The target was a thioredoxin family protein from an Acidobacteriota bacterium.

Target sequence: MVMEHRGKATRGILLTIVCGLAMASSMRAAASQPIYDEHADAQQQIAEAISKASKTGRNIVLIFGANWCPDCHALDAYMHKPELARVIEQNYVVVKVDVGRFDKNLDIGKKYGVPINKGIPAIAVLDPHGKLLYAQNQGQFANARAMPYQDFAEFFARWKPKR

Starting minibinder: DIIKIFEIKIKNIKTDEDAYNFSEFAHEVFQNVNLTEKQFLEIYELLEKYAKEEPEQKGIYNFFILHVERYAKKKGFKKLLKYIKQ

Computed backbone of the complex, before any changes:
């Protein structure tokens, strides 16, 4: 309830129920906020990410998904928790690849061996030169809403650049 | 009748908001309502029907079929899983 929720809970019995309703409203508002840029040139973003990654010794994480996908929003929320966000910032260049209604950027998924049709969000990890290190191939993250935060923290810790 | 509700919602998936809201609805039902294997089969068949009738949205319906499959696995619906896999 810390994040800029305007709802100072100043309401009586309705406020107890409104805490639940405000959370539902906040979830709806968060769900309406885009986390994928539907207008981005994903090929150009990946080329820029490779350049940045090679200069900083970071890996690249490609996250295939869509704004209409609640599991994609759940993954994004976990990635913004302070501990995981710090690991990601230090070790990865993130590219969010919009798949629309499974009608955009499917060729990118194919190139990196990510069968987007087996579920989203879908993840690939590249080394700093754009070489594939890991591709999700069985929809392992497509139920992100039901997965514990620790699973994602362990994944990003595992695929950090080699040292 | 929960299947009738699913049919109405599936039929009316037109926008990104509709798809998001359906996904949330289905998630809540699959998590919290003890649906039978027959009811899961009926939901699967509805999704398959609309995937055929609206081929431009086939990807959306196939995505939801994957969710039915995942919950069927969690619930141990072996007959349904064989039917889906062929």
């Amino acid at each position: 309830m810390v994040m800029e929720h305007r709802g100072k809970a100043t309401r009586g019995i309705l406020l107890t129920i409104v805490c639940g309703l405000a959370m539902a409203s906040s979830m709806r508002a968060a769900a309406s906020q885009p986390i994928y840029d539907e207008h981005a040139d994903a090929q150009q973003q990946i080329a820029e990410a490779i350049s940045k990654a090679s200069k900083t010794g970071r890996n690249i994480v490609l996250i295939f998904g869509a704004n209409w996908c609640p599991d994609c929003h759940a993954l994004d929320a976990y990635m913004h928790k302070p501990e995981l966000a710090r690991v990601i910032e230090q070790n990865y260049v993130v590219v969010k690849v919009d798949v629309g209604r499974f009608d955009k950027n499917l060729d990118i998924g194919k190139k990196y061996g990510v069968p987007i049709n087996k579920g989203i969000p879908a993840i690939a990890v590249l080394d700093p030169h754009g070489k594939l290190l890991y591709a999700q191939n069985q929809g392992q993250f497509a139920n992100a809403r039901a997965m514990p935060y620790q699973d994602f923290a362990e994944f990003f810790a595992r695929w950090k650049p080699k040292r | 009748d929960i299947i009738k509700i699913f049919e109405i919602k599936i039929k009316n998936i037109k926008t990104d908001e509709d798809a998001y809201n359906f996904s949330e609805f289905a998630h809540e039902v699959f998590q919290n309502v003890n649906l039978t294997e027959k009811q899961f089969l009926e939901i699967y068949e509805l999704l398959e029907k609309y995937a055929k009738e609206e081929p431009e949205q086939k990807g959306i319906y196939n995505f939801f079929i994957l969710h039915v499959e995942r919950y069927a696995k969690k619930k141990g619906f072996k007959k349904l899983l064989k039917y889906i896999k062929q």

All structures and binding effects described here came from computation, and none should be taken as an experimental result.

In the first round, the binder's Tyr20 was changed to Asp, which was predicted to impair binding severely. Tyr20, in the binder's second helix, had rested against the target's Ala31, Trp68, Cys69 and Pro70. With Asp in its place, the complex could not be modelled reliably. A short, charged side chain would probably cover little of this largely nonpolar patch and would be costly to remove from water. The starting sequence remained the working design.

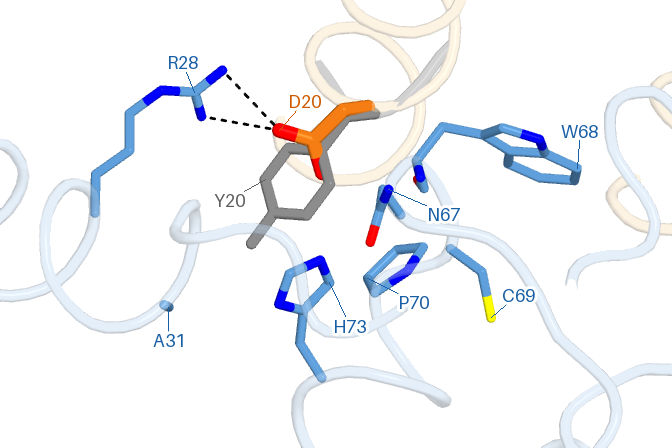
Tyr20 to Asp near the target's Ala31, Trp68, Cys69 and Pro70, with the old side chain in gray, the new one in orange and target residues in blue. The close-ups each come from a single predicted structure, whose polar contacts are dashed; the discussion ignores those that don't recur across predictions.

Introduced together in round two, Ser23 to Asn and His27 to Gln were a predicted setback for binding. Both positions lay in the binder's second helix, facing the target's Arg145. Ser23 had touched the target's Pro70 and hydrogen bonded to Arg145, including through a backbone interaction. Asn23 kept the Pro70 contact and some hydrogen bonding but lost the backbone interaction. Gln27 lay against Arg145 as histidine had, and also hydrogen bonded to it. That new bond did not make the pair favorable, though the cost could not be assigned to either substitution. Both were dropped.

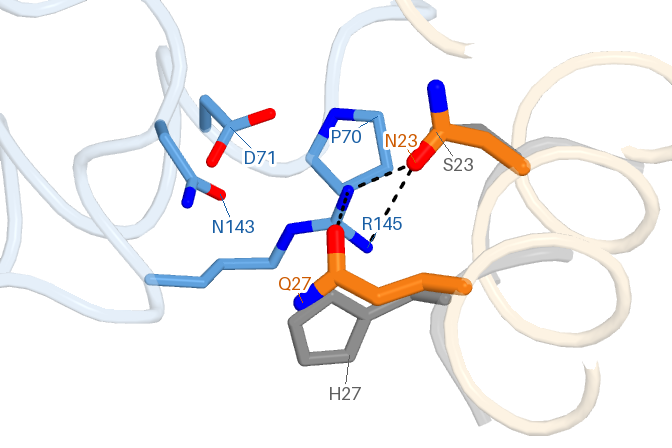
Ser23 to Asn and His27 to Gln, with the target's Pro70, Asp71, Asn143 and Arg145.

The Arg70 to Gly mutant of round three looked like a step backward in predicted binding. Arg70, in the binder's fourth helix, had hydrogen bonded to the backbone of the target's Lys118, whereas glycine made no lasting contact. Farther away, the binder's Tyr20 lost touch with the target's Ala31, and the backbone hydrogen bond between the binder's Ser23 and the target's Arg145 disappeared. These distant losses suggested that flexible glycine had loosened the helix and shifted how the binder sat. The working design kept Arg70.

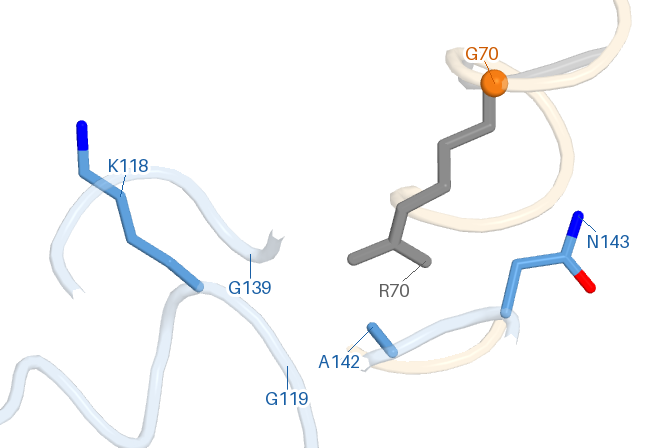
Arg70 to Gly, with the target's Lys118, Gly119 and Gly139.

With Arg70 to Pro in round four, the modelled association with the target deteriorated sharply. The hydrogen bond to the target's Lys118 could not be made by a proline side chain, but the trouble seemed broader, since no dependable binding arrangement emerged at all. Proline lacks the amide hydrogen needed for regular helical bonding, so it probably distorted the binder's fourth helix. It was discarded.

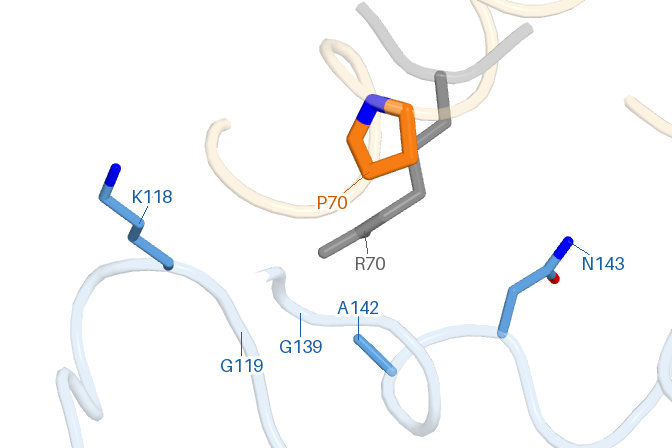
Arg70 to Pro, shown with the target's Lys118, Gly119, Gly139 and Ala142.

Swapped into the working design in round five, Asp16 to Gln weakened predicted binding. Asp16, in the binder's second helix, had touched the target's Trp68 and formed a salt bridge with its Arg101, while also sitting near the similarly charged Glu38. Glutamine kept the Trp68 contact and removed both the attraction and the possible repulsion. The salt bridge was apparently worth more than the nearness of Glu38 cost, and Asp16 stayed.

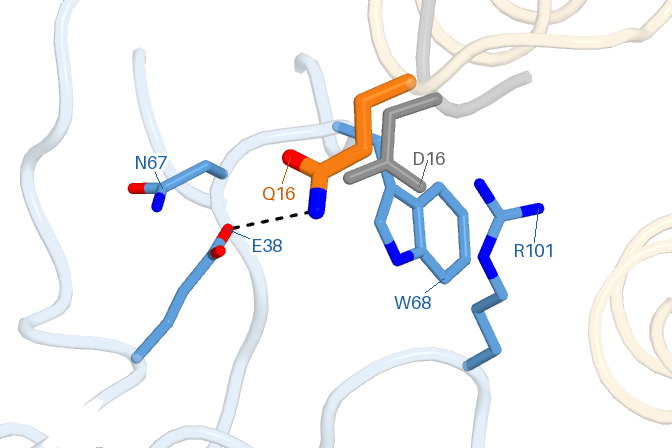
Asp16 to Gln, with the target's Glu38, Trp68 and Arg101.

Round six introduced Gly59 to Met, a setback for binding according to the prediction. Gly59, in the binder's fourth helix, had only grazed the target's Arg101 and Phe102. Methionine reached Phe102 and lay against it, a nonpolar pairing that might have been expected to help. The contacts did not explain the decline, although there may have been too little room for a long side chain. Glycine was retained.

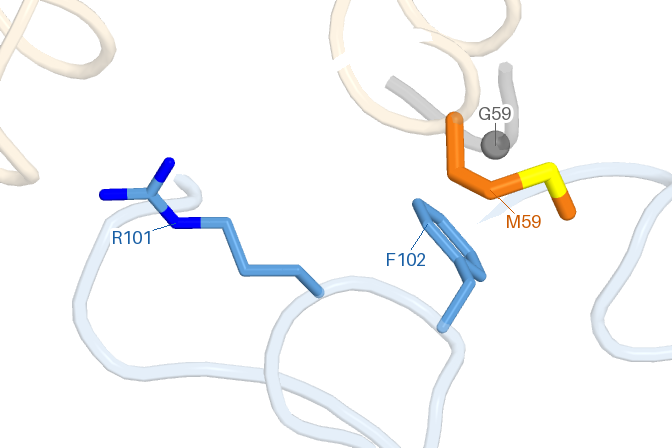
Gly59 to Met beside the target's Arg101 and Phe102.

In round seven, the Lys14 to Arg mutant looked like a wash for predicted binding. This binder loop residue made a backbone hydrogen bond to the target's Arg101 both before and after the substitution. Exchanging one long, positive side chain for another plausibly mattered little to a contact made by the main chain. The working design was left as it was.

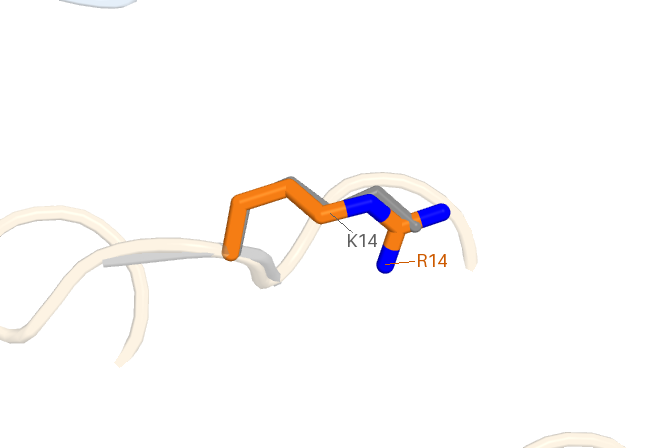
Lys14 to Arg, with the old binder laid onto the new pose and no target residue near enough to be drawn.

With Glu24 to Gly in round eight, the computed association seemed to deteriorate. Glu24, in the binder's second helix, had lain against the target's Pro70 and formed a salt bridge with its Arg145. Glycine merely brushed Arg145, and the binder's Tyr20 also lost its contact with the target's Cys69. Glutamate probably suited this spot because its carbon stem could meet the proline while its tip paired with the arginine. Glycine offered neither and may also have softened the helix, so Glu24 was kept.

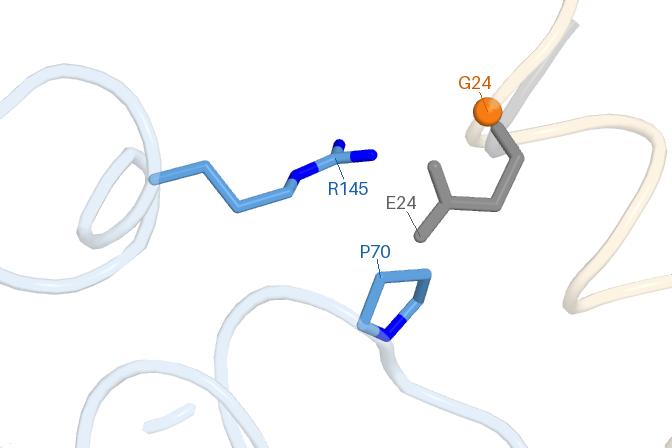
Glu24 to Gly, with the target's Pro70 and Arg145.

Placed in the working design in round nine, His27 to Phe boosted predicted binding. The binder's histidine had rested on the target's Arg145 alone, while phenylalanine covered both Arg145 and Ala146. A benzene ring can lie favorably along an arginine, whose flat, positive end is attracted to the ring's face, and it also makes a good partner for an alanine methyl group. That combination likely accounted for the gain. Phe27 became part of the working design.

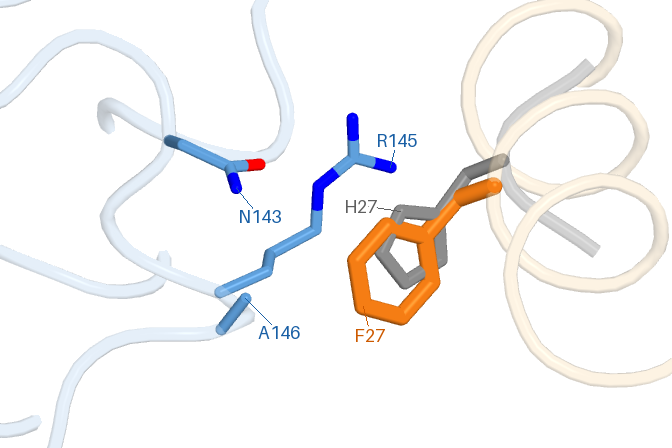
His27 to Phe, with the target's Asn143, Arg145 and Ala146.

Introduced in round ten, Gln57 to Phe was a predicted improvement for binding. Gln57, in the binder loop before the fourth helix, had hydrogen bonded to the target's Arg101. Phenylalanine gave up that bond and lay against the arginine instead. The binder's neighboring Glu56 also came into contact with Arg101 and formed a salt bridge, while its Ala19 lost contact with the target's Trp68. The benefit may have come from the ring, the newly engaged glutamate or both. Phe57 was carried forward.

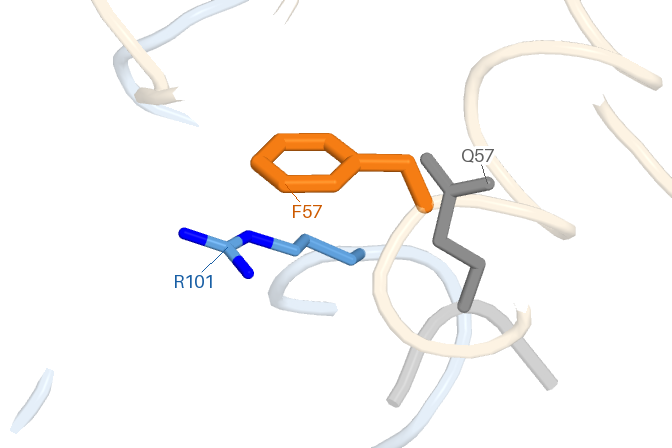
Gln57 to Phe next to the target's Arg101.

The Phe25 to Arg mutant of round eleven looked like a long step backward in predicted binding. Phe25 belonged to the binder's second helix but had no persistent contact with the target, and yet the arginine variant yielded no trustworthy complex. Interface contacts therefore could not explain the result. One possibility was that Phe25 helped hold the binder's own helices together, a job poorly suited to a charged side chain. The substitution was rejected.

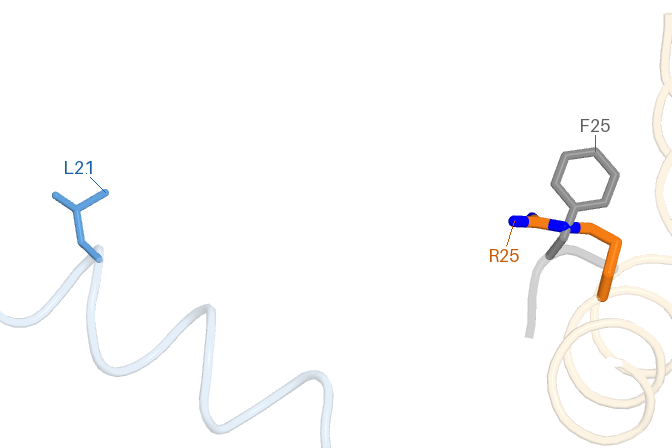
Phe25 to Arg, with the target's Leu21.

With His67 to Lys in round twelve, the modelled association seemed to improve. His67, in the binder's fourth helix, had only skimmed the target's Asp71, Ala142, Asn143 and Arg145. Lysine formed a salt bridge with Asp71 and a hydrogen bond to the backbone of Ala142. Its reach and dependable positive charge apparently made use of partners that histidine had left unengaged, enough to outweigh being near the target's positive Arg145. Lys67 joined Phe27 and Phe57 in the working design.

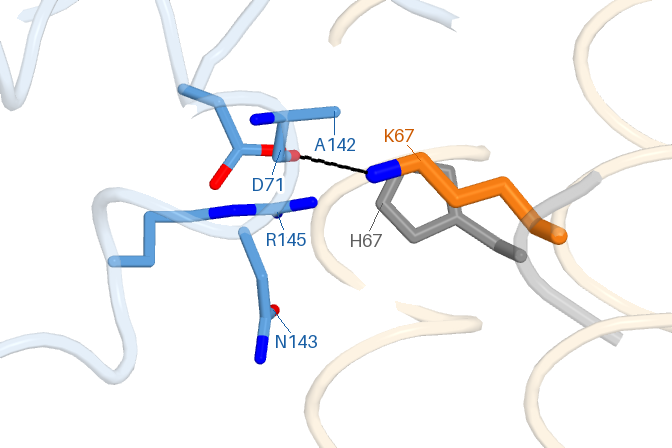
His67 to Lys, with the target's Asp71, Ala142, Asn143 and Arg145.

Swapped in during round thirteen, Arg70 to Asn did not appreciably alter predicted binding. The binder lost its hydrogen bond to the backbone of the target's Lys118, and asparagine made no stable contact in return. The bond thus seemed dispensable, at least in this version of the binder. This supported the idea that glycine and proline had done their harm here mainly by disturbing the helix. With nothing gained, Arg70 remained.

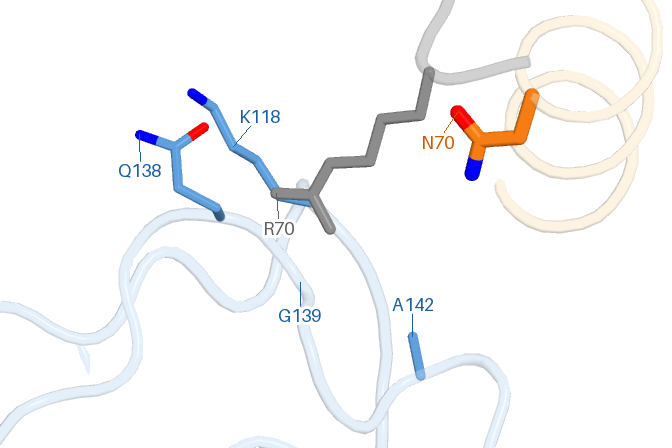
Arg70 to Asn, with the target's Lys118, Gln138, Gly139 and Ala142.

In round fourteen, Phe27 to Leu was a major setback for predicted binding. Where the binder's phenylalanine had covered the target's Arg145 and Ala146, leucine made only glancing contact with Pro70, Asp71 and Arg145. The binder's Ser23 lost its hydrogen bonding to Arg145, and its Asp16 no longer touched the target's Trp68. Being nonpolar was apparently not enough at this position, and the flat ring may have held Arg145 where Ser23 could reach it. Phe27 stayed in the working design.

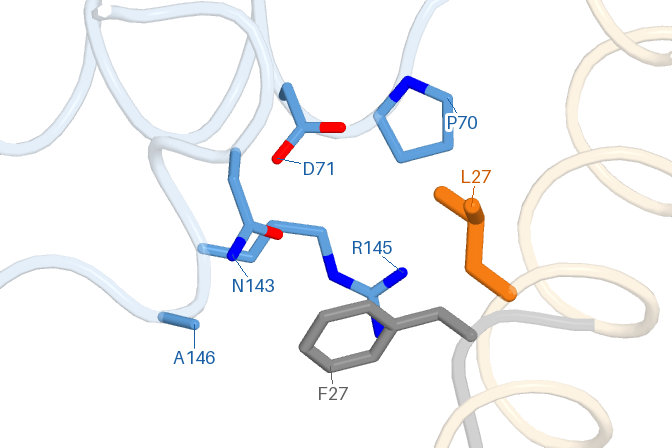
Phe27 to Leu, with the target's Pro70, Asp71, Arg145 and Ala146.

Round fifteen combined Ser23 to Tyr with Gly59 to Ile, and the double mutant looked far worse in the prediction. The binder's Ser23 had fitted against the target's Pro70 and bonded to its Arg145, while Gly59 had sat just within reach of the target's Arg101 and Phe102. The variant could not be placed on the target with any certainty. Both substitutions put bulk where a very small residue had been, so crowding was a plausible cause, but either or both could have been responsible. Neither was kept.

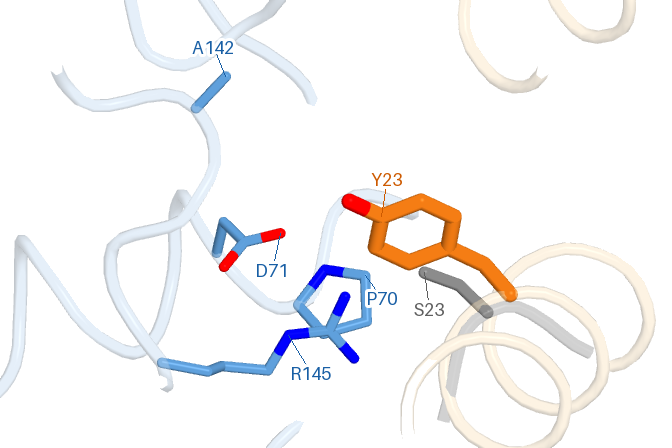
Ser23 to Tyr, with the variant laid onto the earlier design's pose beside the target's Pro70, Asp71, Ala142 and Arg145.

With Tyr20 to Phe and Phe63 to His together in round sixteen, the predicted association improved. By then the binder's Tyr20 touched the target's Ala31, Trp68, Cys69, Pro70 and His73. Phe20 kept these partners except Cys69 and added Ala30, so the hydroxyl seemed unnecessary as long as a ring covered the patch. In the binder's fourth helix, Phe63 had met the target's Trp68, Phe102, Gly119 and Ile120, whereas the smaller His63 met only Trp68 and Phe102. The contacts gave no clear reason for the gain, and neither substitution was tested alone. Both entered the working design.

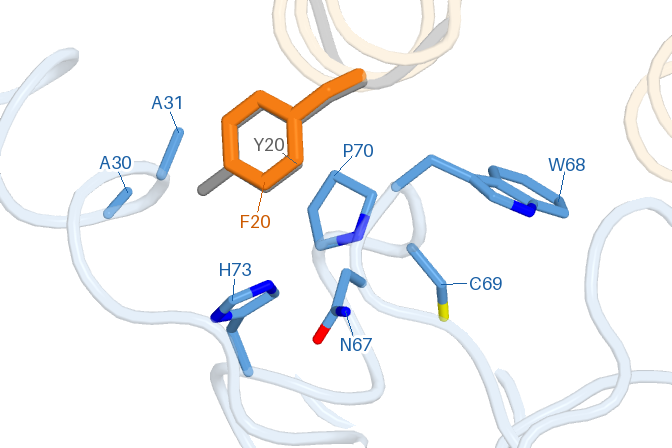
Tyr20 to Phe, with the target's Ala30, Ala31, Trp68, Cys69, Pro70 and His73.

Swapped into this updated working design in round seventeen, Phe27 to Leu impaired predicted binding, though less severely than before. Leucine settled against the target's Pro70 and Arg145 but did not reach Ala146. The binder's Glu28 gained a salt bridge with Arg145, and its Lys67 was no longer close to that like charge. Even so, the binder's Ser23 again lost its hydrogen bonding to Arg145. The recurrence strengthened the inference that the ring supported this arrangement, and Phe27 was retained.

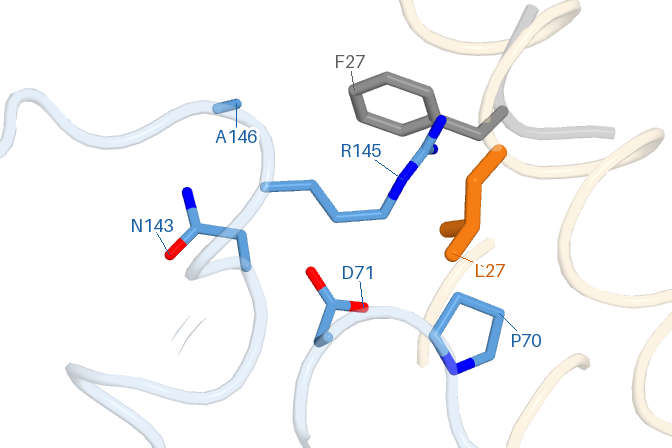
Phe27 to Leu, shown among the target's Pro70, Asp71, Asn143, Arg145 and Ala146.

The best design overall was the one from round sixteen, carrying Tyr20 to Phe, His27 to Phe, Gln57 to Phe, Phe63 to His and His67 to Lys. It was predicted to bind far better than the starting design, and its interface was modelled with confidence.

Final sequence: DIIKIFEIKIKNIKTDEDAFNFSEFAFEVFQNVNLTEKQFLEIYELLEKYAKEEPEFKGIYNHFILKVERYAKKKGFKKLLKYIKQ

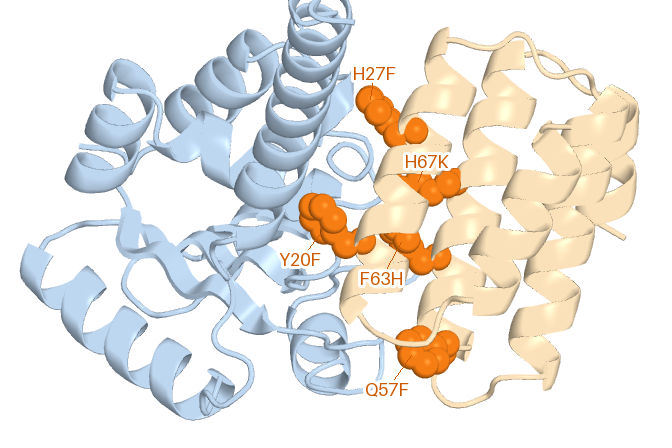
The whole final complex, with the target in pale blue, the binder in pale orange and the side chains that differ from the start as orange spheres.

Overall, the predictions favored a binder that covered the target's Trp68 and Pro70 region and met each of its arginines, Arg101 and Arg145, with both an aromatic ring and acidic side chains. The nonpolar patch called for a ring at binder position 20, with Ile60 and His63 also resting on Trp68. The target's Arg145 was best served by the binder's Phe27, a small hydrogen-bonding Ser23 and an acidic Glu24. Its Arg101 was met by the binder's Asp16, Glu56 and Phe57. A long, positive side chain at binder position 67 suited the target's Asp71 and the backbone of Ala142. At the edge, the binder's Leu66 touched the target's Lys118, and its Arg70, which ended up bonded to the backbone of the target's Gly139, appeared to be replaceable.

The predictions disfavored Asp at binder position 20, loss of the acids at 16 and 24, and leucine in place of the ring at 27. Every variant that enlarged position 23 or 59 also fared worse, although only Met59 was tested alone. Glycine or proline at position 70 and arginine in place of Phe25 were likewise best avoided, probably because the interface depended on the binder keeping its own shape.